# Minibinder substitutions against a bacterial acyl carrier protein

The target was a bacterial acyl carrier protein.

Target sequence: MTTTLEGLRAILVKDYQLDPDAVTLDAPLEGLGIDSLGVAELMFTVEDQFRIRLSPDAVPLTTVGDVVRHIDELTAMQHGGDAQIGVVMMESSCVR

Starting binder: SRRAEREYAREVLSFLLNIIVKPPESEMRDFLRLFGRRLKKVLGISEEKVEELLERLERILERYYRNGRLPEESIEEILDEFDEVWDEILNQ

Here is the predicted structure of the unmutated complex.
């Protein structure tokens, strides 16, 4: 599903000033110049924009694709039958 | 709810320590600052209380570092100690 990737790419372009053509599913986050602090900050933005709660599952977040898959899994678990709500429409303000 | 706030804070800390990477001791304070900023943004905790929480958490982490690294087996104990510190600072 490309909607999650498109949302993540928009974050990376806007907040990390990355070339959108460099944001591919196999791109390592380190290869994009994103260190551990940057990954942590990215995942907080993901939590806000996609309206999910991150989980400390044991899967490393090494590539853009890893992040996309993690977002999709959490969205399915936390929003179940509401997958059509569209994560792009979620706002970070007024989180409970 | 206050319990939900503590649970969120614990989950964020667990995520940072288990998923991102256990910070080497030289990066510990940068990770703590990021953690504190997240707590303030999401939970509305005052700067003063967050600074106190981070100072206590820093002392917890310092006791567990071995050769500049946090042992994997320490993470659960660190999180449990964090919960106690949370209650001491934020349940007053």

All structures and outcomes were computed rather than measured, with each effect judged by comparing predicted interfaces.

## 1. Glutamate 11 to asparagine

Changing binder glutamate 11 to asparagine raised computed binding over the starting design. In helix 1, the glutamate had only grazed target Pro56, whereas the asparagine rested against it. A shorter, uncharged side chain probably fitted better beside this nonpolar ring. This variant became the baseline.

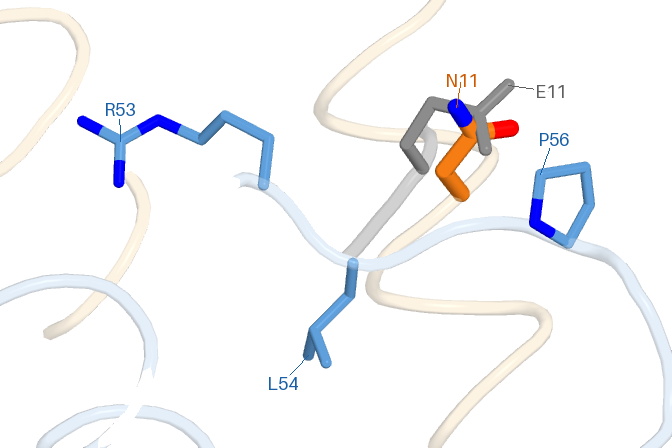
Binder glutamate 11 (old side chain, gray) to asparagine (new, orange), with target Arg53, Leu54 and Pro56 in blue. Here and below, any dashes link polar atoms that lie close in one sampled model; some don't hold up in repeat predictions, and the text doesn't count them.

## 2. Arginine 2 to proline and arginine 29 to leucine

Substituting binder arginine 2 to proline and arginine 29 to leucine gave a variant that ranked better. Neither position, in helices 1 and 2 respectively, engaged the target consistently before or after, although binder Ser14 gained contact with target Pro56. The benefit was presumably indirect and could not be assigned to either substitution. Both joined Asn11 in the baseline.

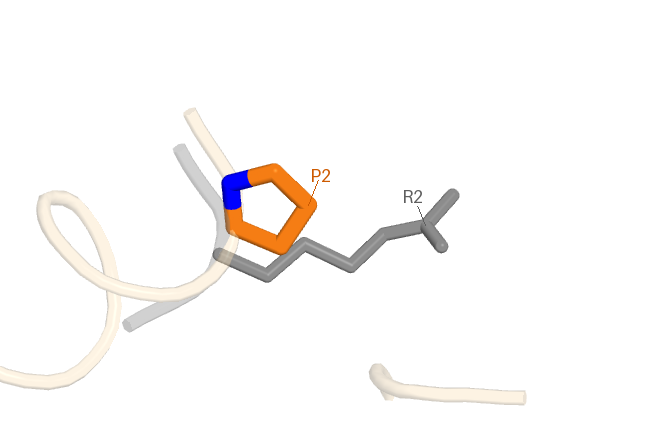
Binder arginine 2 to proline, with no target residue near enough to draw.

## 3. Arginine 69 to methionine

The calculation disfavored binder arginine 69 to methionine. This loop position had no lasting target contact with either side chain. The binder nevertheless moved, and its Phe31 lost touch with target Ser36 and Leu37. The contacts did not reveal why, and the baseline was kept.

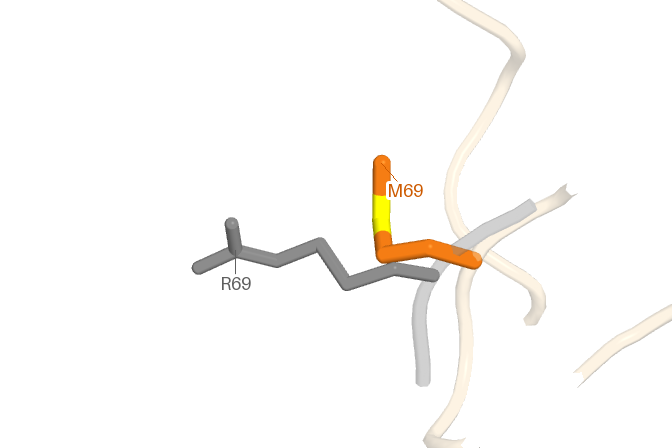
Binder arginine 69 to methionine, with no target residue in range.

## 4. Serine 14 to arginine and arginine 38 to glycine

With binder serine 14 to arginine and arginine 38 to glycine, computed binding fell sharply. In helix 2, Arg38 had lain against target Phe44, hydrogen-bonded to its backbone and formed salt bridges with target Glu47 and Asp48. Glycine only brushed Phe44. In helix 1, Arg14 still touched target Pro56 but lacked the serine's hydrogen bond to its backbone.

Binder Leu16 gained target Ala40, while binder Phe31 lost its contacts. Removing Arg38 seemed the larger loss, but the pairing left this unproven. Neither substitution was retained.

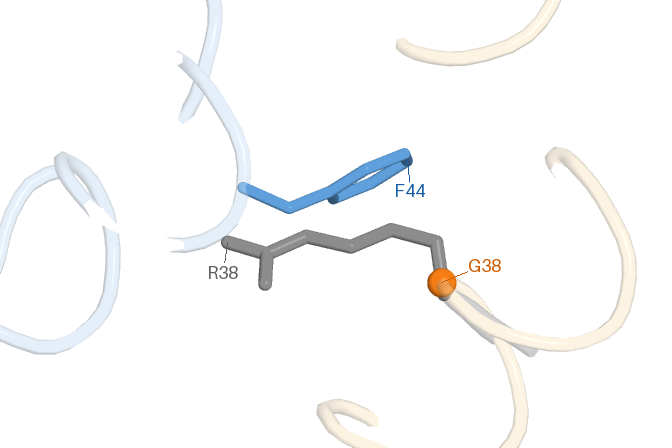
Binder arginine 38 to glycine beside target Phe44, with the old binder overlaid on the new pose.

## 5. Isoleucine 60 to valine and arginine 69 to methionine

The combination of binder isoleucine 60 to valine and arginine 69 to methionine ranked worse than the baseline. Neither the helix 3 position nor the loop position held a target contact. Binder Ile19 reached target Ala58 and Leu61, and binder Ile20 reached target Val39, but binder Phe31 again disengaged. Since Met69 alone had been disfavored, the valine's effect remained unclear. The pair was dropped.

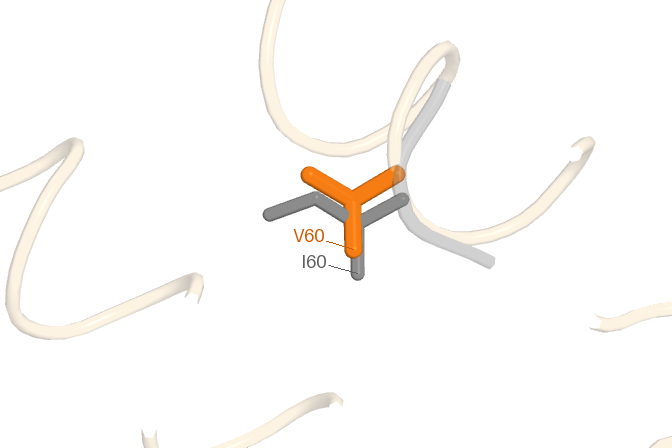
Binder isoleucine 60 to valine, with no target residue close enough to show.

## 6. Glutamate 25 to glutamine

Computed binding went down with binder glutamate 25 to glutamine. The substitution removed a charge from helix 2 at a site without persistent target contacts. Binder Ile19 gained target Ala58 and Leu61, while binder Asn18 left Ala58 and binder Phe31 left target Ser36 and Leu37. No direct interaction explained the result, and Glu25 stayed.

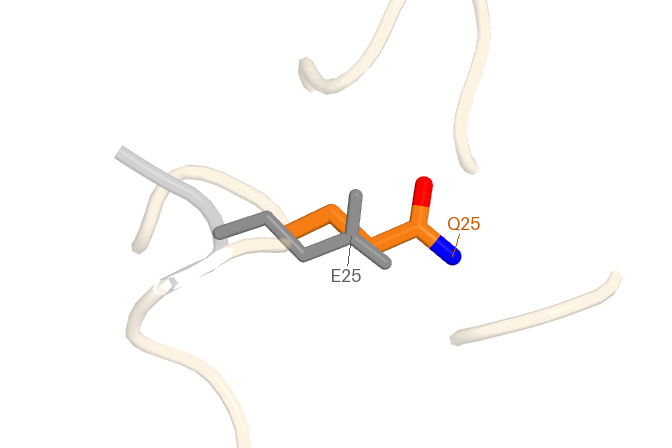
Binder glutamate 25 to glutamine, with no target residue nearby to draw.

## 7. Glutamate 5 to methionine and serine 14 to lysine

Binder glutamate 5 to methionine, together with serine 14 to lysine, was disfavored by the calculation. Both lay in helix 1, where position 5 made no regular target contact. Lys14, like Arg14, touched target Pro56 without the backbone hydrogen bond. Binder Ile19 gained target Pro56, Asp57 and Ala58, but binder Asn18 and Phe31 lost their partners. The serine's small hydroxyl may have suited this site better, although neither replacement was tested alone. The baseline stood.

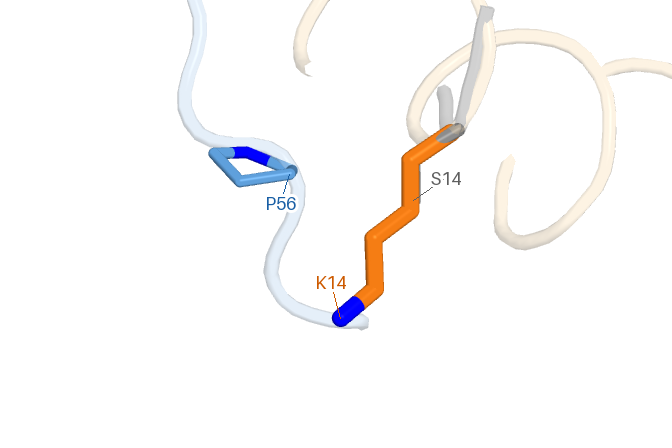
Binder serine 14 to lysine beside target Pro56, with the old binder superimposed on the new pose.

## 8. Asparagine 11 to isoleucine

Changing binder asparagine 11 to isoleucine lowered computed binding. The isoleucine extended the contact from target Pro56 to Leu54 and Ser55, but the binder settled differently. Its Ser14 lost Pro56, including the hydrogen bond, and its Asn18 lost target Ala58. The branched, nonpolar side chain may have gained local contact at its neighbors' expense. Asn11 was kept.

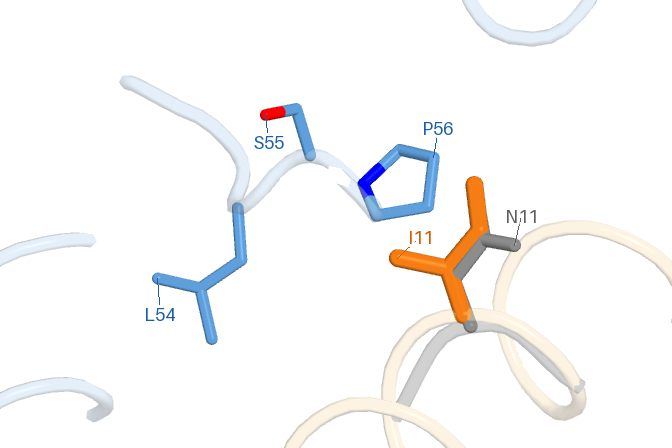
Binder asparagine 11 to isoleucine with target Leu54, Ser55 and Pro56, the old binder overlaid on the new pose.

## 9. Asparagine 18 to tryptophan and valine 42 to isoleucine

A variant carrying binder asparagine 18 to tryptophan and valine 42 to isoleucine ranked worse. In helix 1, the much larger tryptophan reached only target Ala58, as asparagine had. In helix 2, position 42 traded a glancing contact with target Arg53 for similarly faint ones with Asp48 and Val95. Binder Asp30 lost target Leu37. The added bulk apparently offered little, though the two effects could not be separated. Both substitutions were discarded.

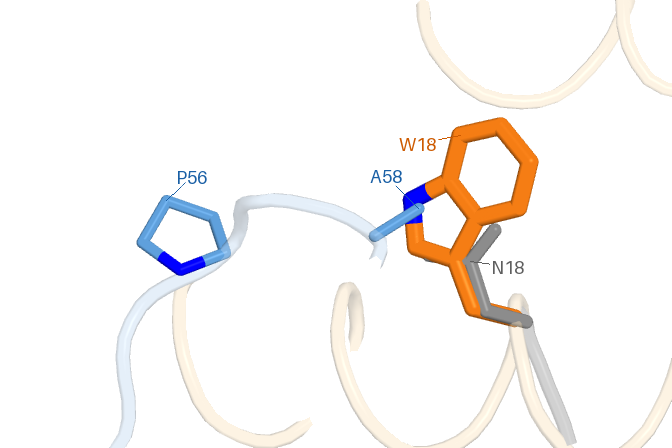
Binder asparagine 18 to tryptophan, with target Pro56 and Ala58.

## 10. Asparagine 18 to leucine

The calculation also disfavored binder asparagine 18 to leucine. Leucine did not maintain the contact with target Ala58. Binder Ile20 gained target Val39 and Leu61, and binder Val21 gained target Leu37, but binder Ser14 lost target Pro56 and binder Phe31 lost target Ser36. Together with the tryptophan variant, this suggested that a small polar residue suited position 18. The baseline was unchanged.

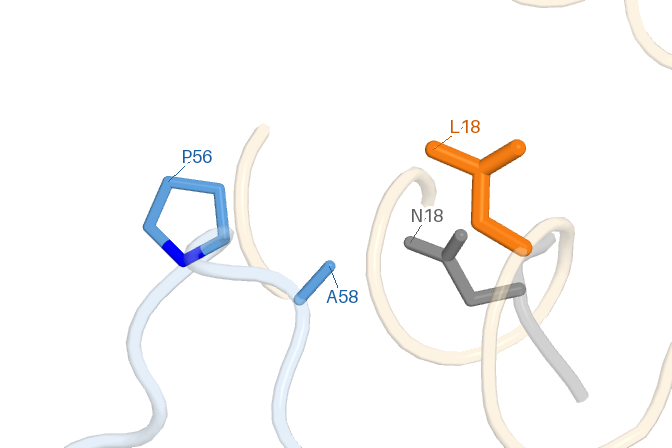
Binder asparagine 18 to leucine, with target Pro56 and Ala58.

## 11. Arginine 38 to tyrosine

Binder arginine 38 to tyrosine ranked far worse. The complex could not be modelled reliably, so the tyrosine's contacts were unknown. An uncharged aromatic side chain could not replace the salt bridges to target Glu47 and Asp48, which plausibly accounted for the drop. Arg38 was retained.

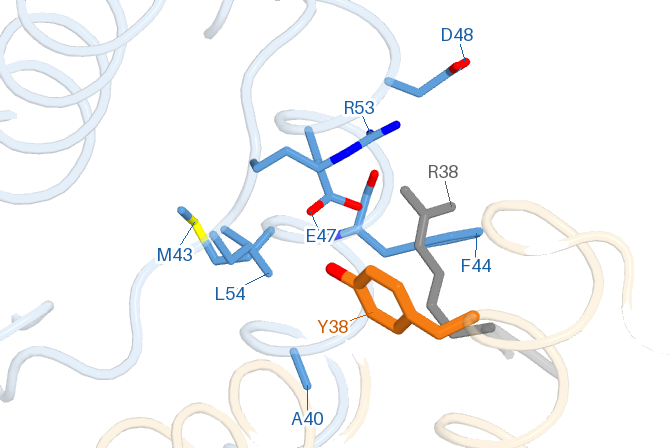
Binder arginine 38 to tyrosine, with target Ala40, Met43, Phe44, Glu47, Asp48, Arg53 and Leu54.

## 12. Phenylalanine 15 to tyrosine and leucine 34 to alanine

Computed binding declined with binder phenylalanine 15 to tyrosine and leucine 34 to alanine. In helix 1, Phe15 had nestled among target Met43, Leu54 and Leu61. Tyrosine lost Leu61 and added a hydrogen bond to target His70. In helix 2, Leu34 had covered target Ala40, Glu41 and Phe44, whereas alanine only skimmed Leu37, Glu41 and Phe44. The binder also shifted. Poorer nonpolar packing at either site could have been responsible, and neither substitution was adopted.

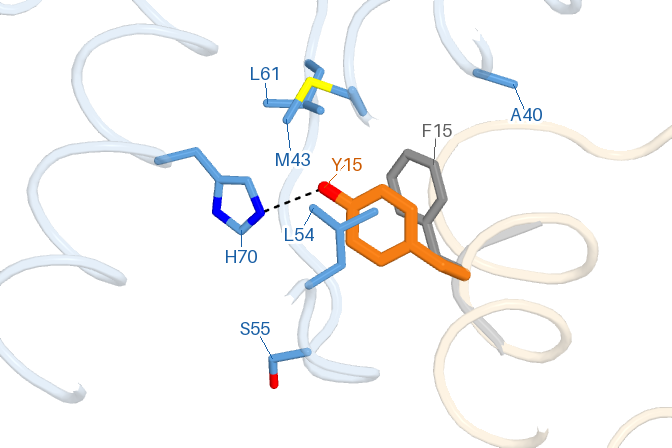
Binder phenylalanine 15 to tyrosine, with target Ala40, Met43, Leu54, Ser55, Leu61 and His70.

## 13. Leucine 34 to methionine

Substituting binder leucine 34 to methionine gave a worse ranking. Methionine kept the leucine's partners and added target Leu37, but the binder was repositioned. Its Ile19 and Ile20 gained contacts, while its Ser14 hydrogen bond disappeared, as did the contacts of Asn18 with target Ala58 and Asp30 with target Leu37. The longer, more flexible side chain may have seated the helix less well. Leu34 remained.

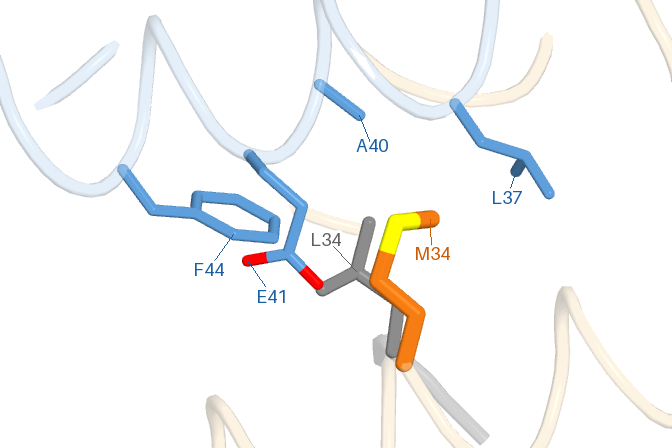
Binder leucine 34 to methionine, with target Leu37, Ala40, Glu41 and Phe44.

## 14. Leucine 34 to arginine

Binder leucine 34 to arginine reduced computed binding. Arginine formed a salt bridge with target Glu41 and touched Leu37, but gave up Ala40 and Phe44. Binder Ile19 and Ile20 again gained contacts, while the Ser14 hydrogen bond and contacts from binder Asn18 and Phe31 were lost. The new charge pair apparently did not repay the lost nonpolar fit, perhaps because binder Arg37 already paired with Glu41 in the baseline. The substitution was not kept.

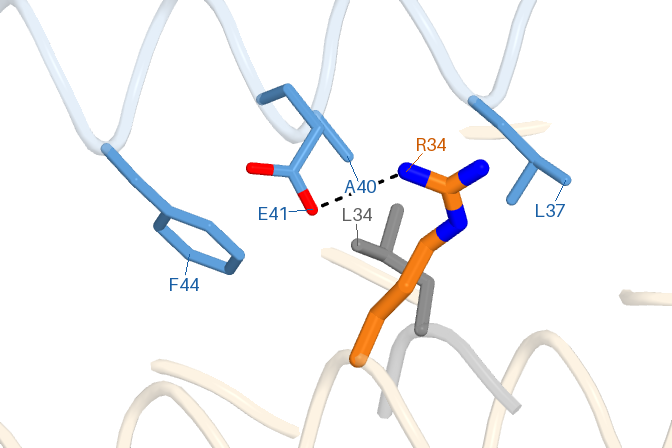
Binder leucine 34 to arginine, with target Leu37, Ala40, Glu41 and Phe44.

## 15. Arginine 38 to asparagine

The calculation strongly disfavored binder arginine 38 to asparagine. Asparagine still lay against target Phe44 but made neither the backbone hydrogen bond nor the salt bridges. The binder moved, and new contacts from its Ile19 and Ile20 did not compensate. Arginine's reach and charge appeared to outweigh any repulsion from nearby target Arg53. The baseline was kept.

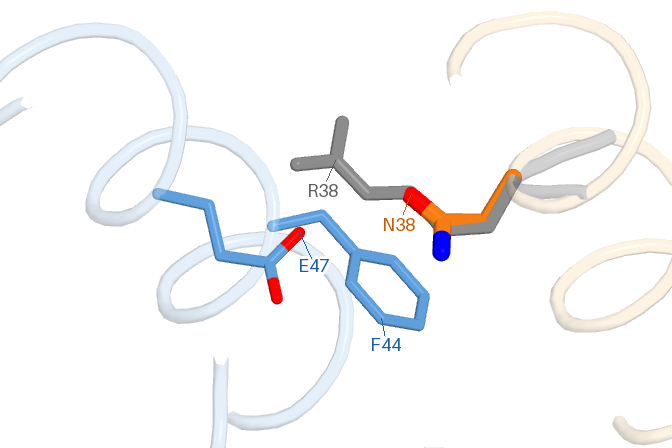
Binder arginine 38 to asparagine with target Phe44 and Glu47, the old binder superimposed on the new pose.

## 16. Valine 12 to leucine and arginine 38 to glutamine

With binder valine 12 to leucine and arginine 38 to glutamine, computed binding dropped steeply. Leu12, in helix 1, touched target Phe44 as valine had. Gln38 also met Phe44 and hydrogen-bonded to target Glu47, but could form no salt bridge. In the altered pose, binder Ile19 gained contacts, while the Ser14 hydrogen bond and the Asn18 contact were lost. The earlier variants pointed to the missing arginine as the likely cause, although Leu12 was not tested alone. Neither was carried forward.

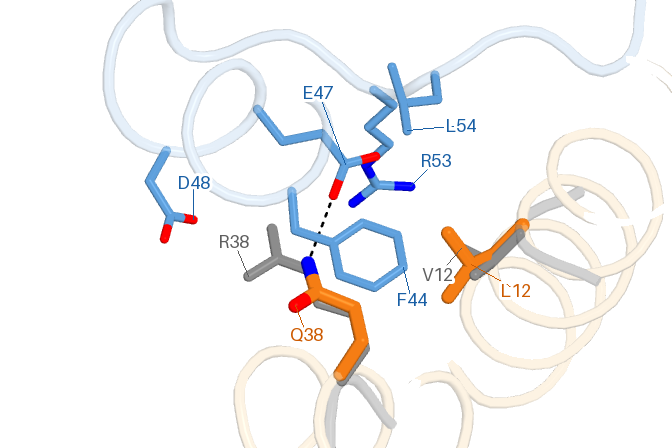
Binder arginine 38 to glutamine and valine 12 to leucine, with target Phe44, Glu47, Asp48, Arg53 and Leu54.

## The best design and what the predictions favored

Variant 2 was the best overall. It carried Pro2, Asn11 and Leu29, ranked far better than the starting design and had a confidently predicted interface.

Final binder: SPRAEREYARNVLSFLLNIIVKPPESEMLDFLRLFGRRLKKVLGISEEKVEELLERLERILERYYRNGRLPEESIEEILDEFDEVWDEILNQ

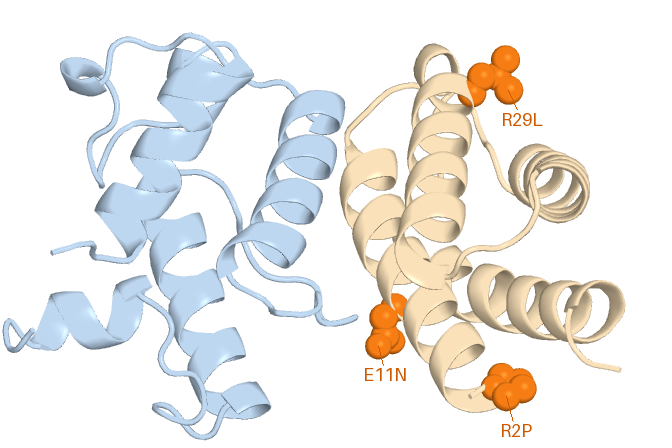
The final complex, with the target pale blue, the binder pale orange and side chains differing from the start as orange spheres.

The clearest predicted preference was for arginine at binder position 38, facing target Phe44, Glu47 and Asp48. Every variant lacking it ranked far worse. Binder Arg37 and Lys41 added salt bridges to target Glu41 and Asp48, and binder Tyr8 hydrogen-bonded to target Glu47, though these positions were not varied.

The modelled nonpolar contacts centered on binder Val12, Leu16 and Leu34 around target Phe44, with binder Phe15 against target Met43, Leu54 and Leu61. Leucine was favored over methionine or arginine at position 34. Binder Phe31 lay against target Ser36 and Leu37, and lost one or both in many disfavored variants.

Along the target loop containing Pro56 and Ala58, the predictions favored small, neutral, polar binder residues: Asn11, Ser14 and Asn18, although position 14 was varied only in pairs. They argued against bulky or nonpolar replacements along that loop, against neutralizing position 38, and against adding contacts at the cost of existing hydrogen bonds and close nonpolar fit.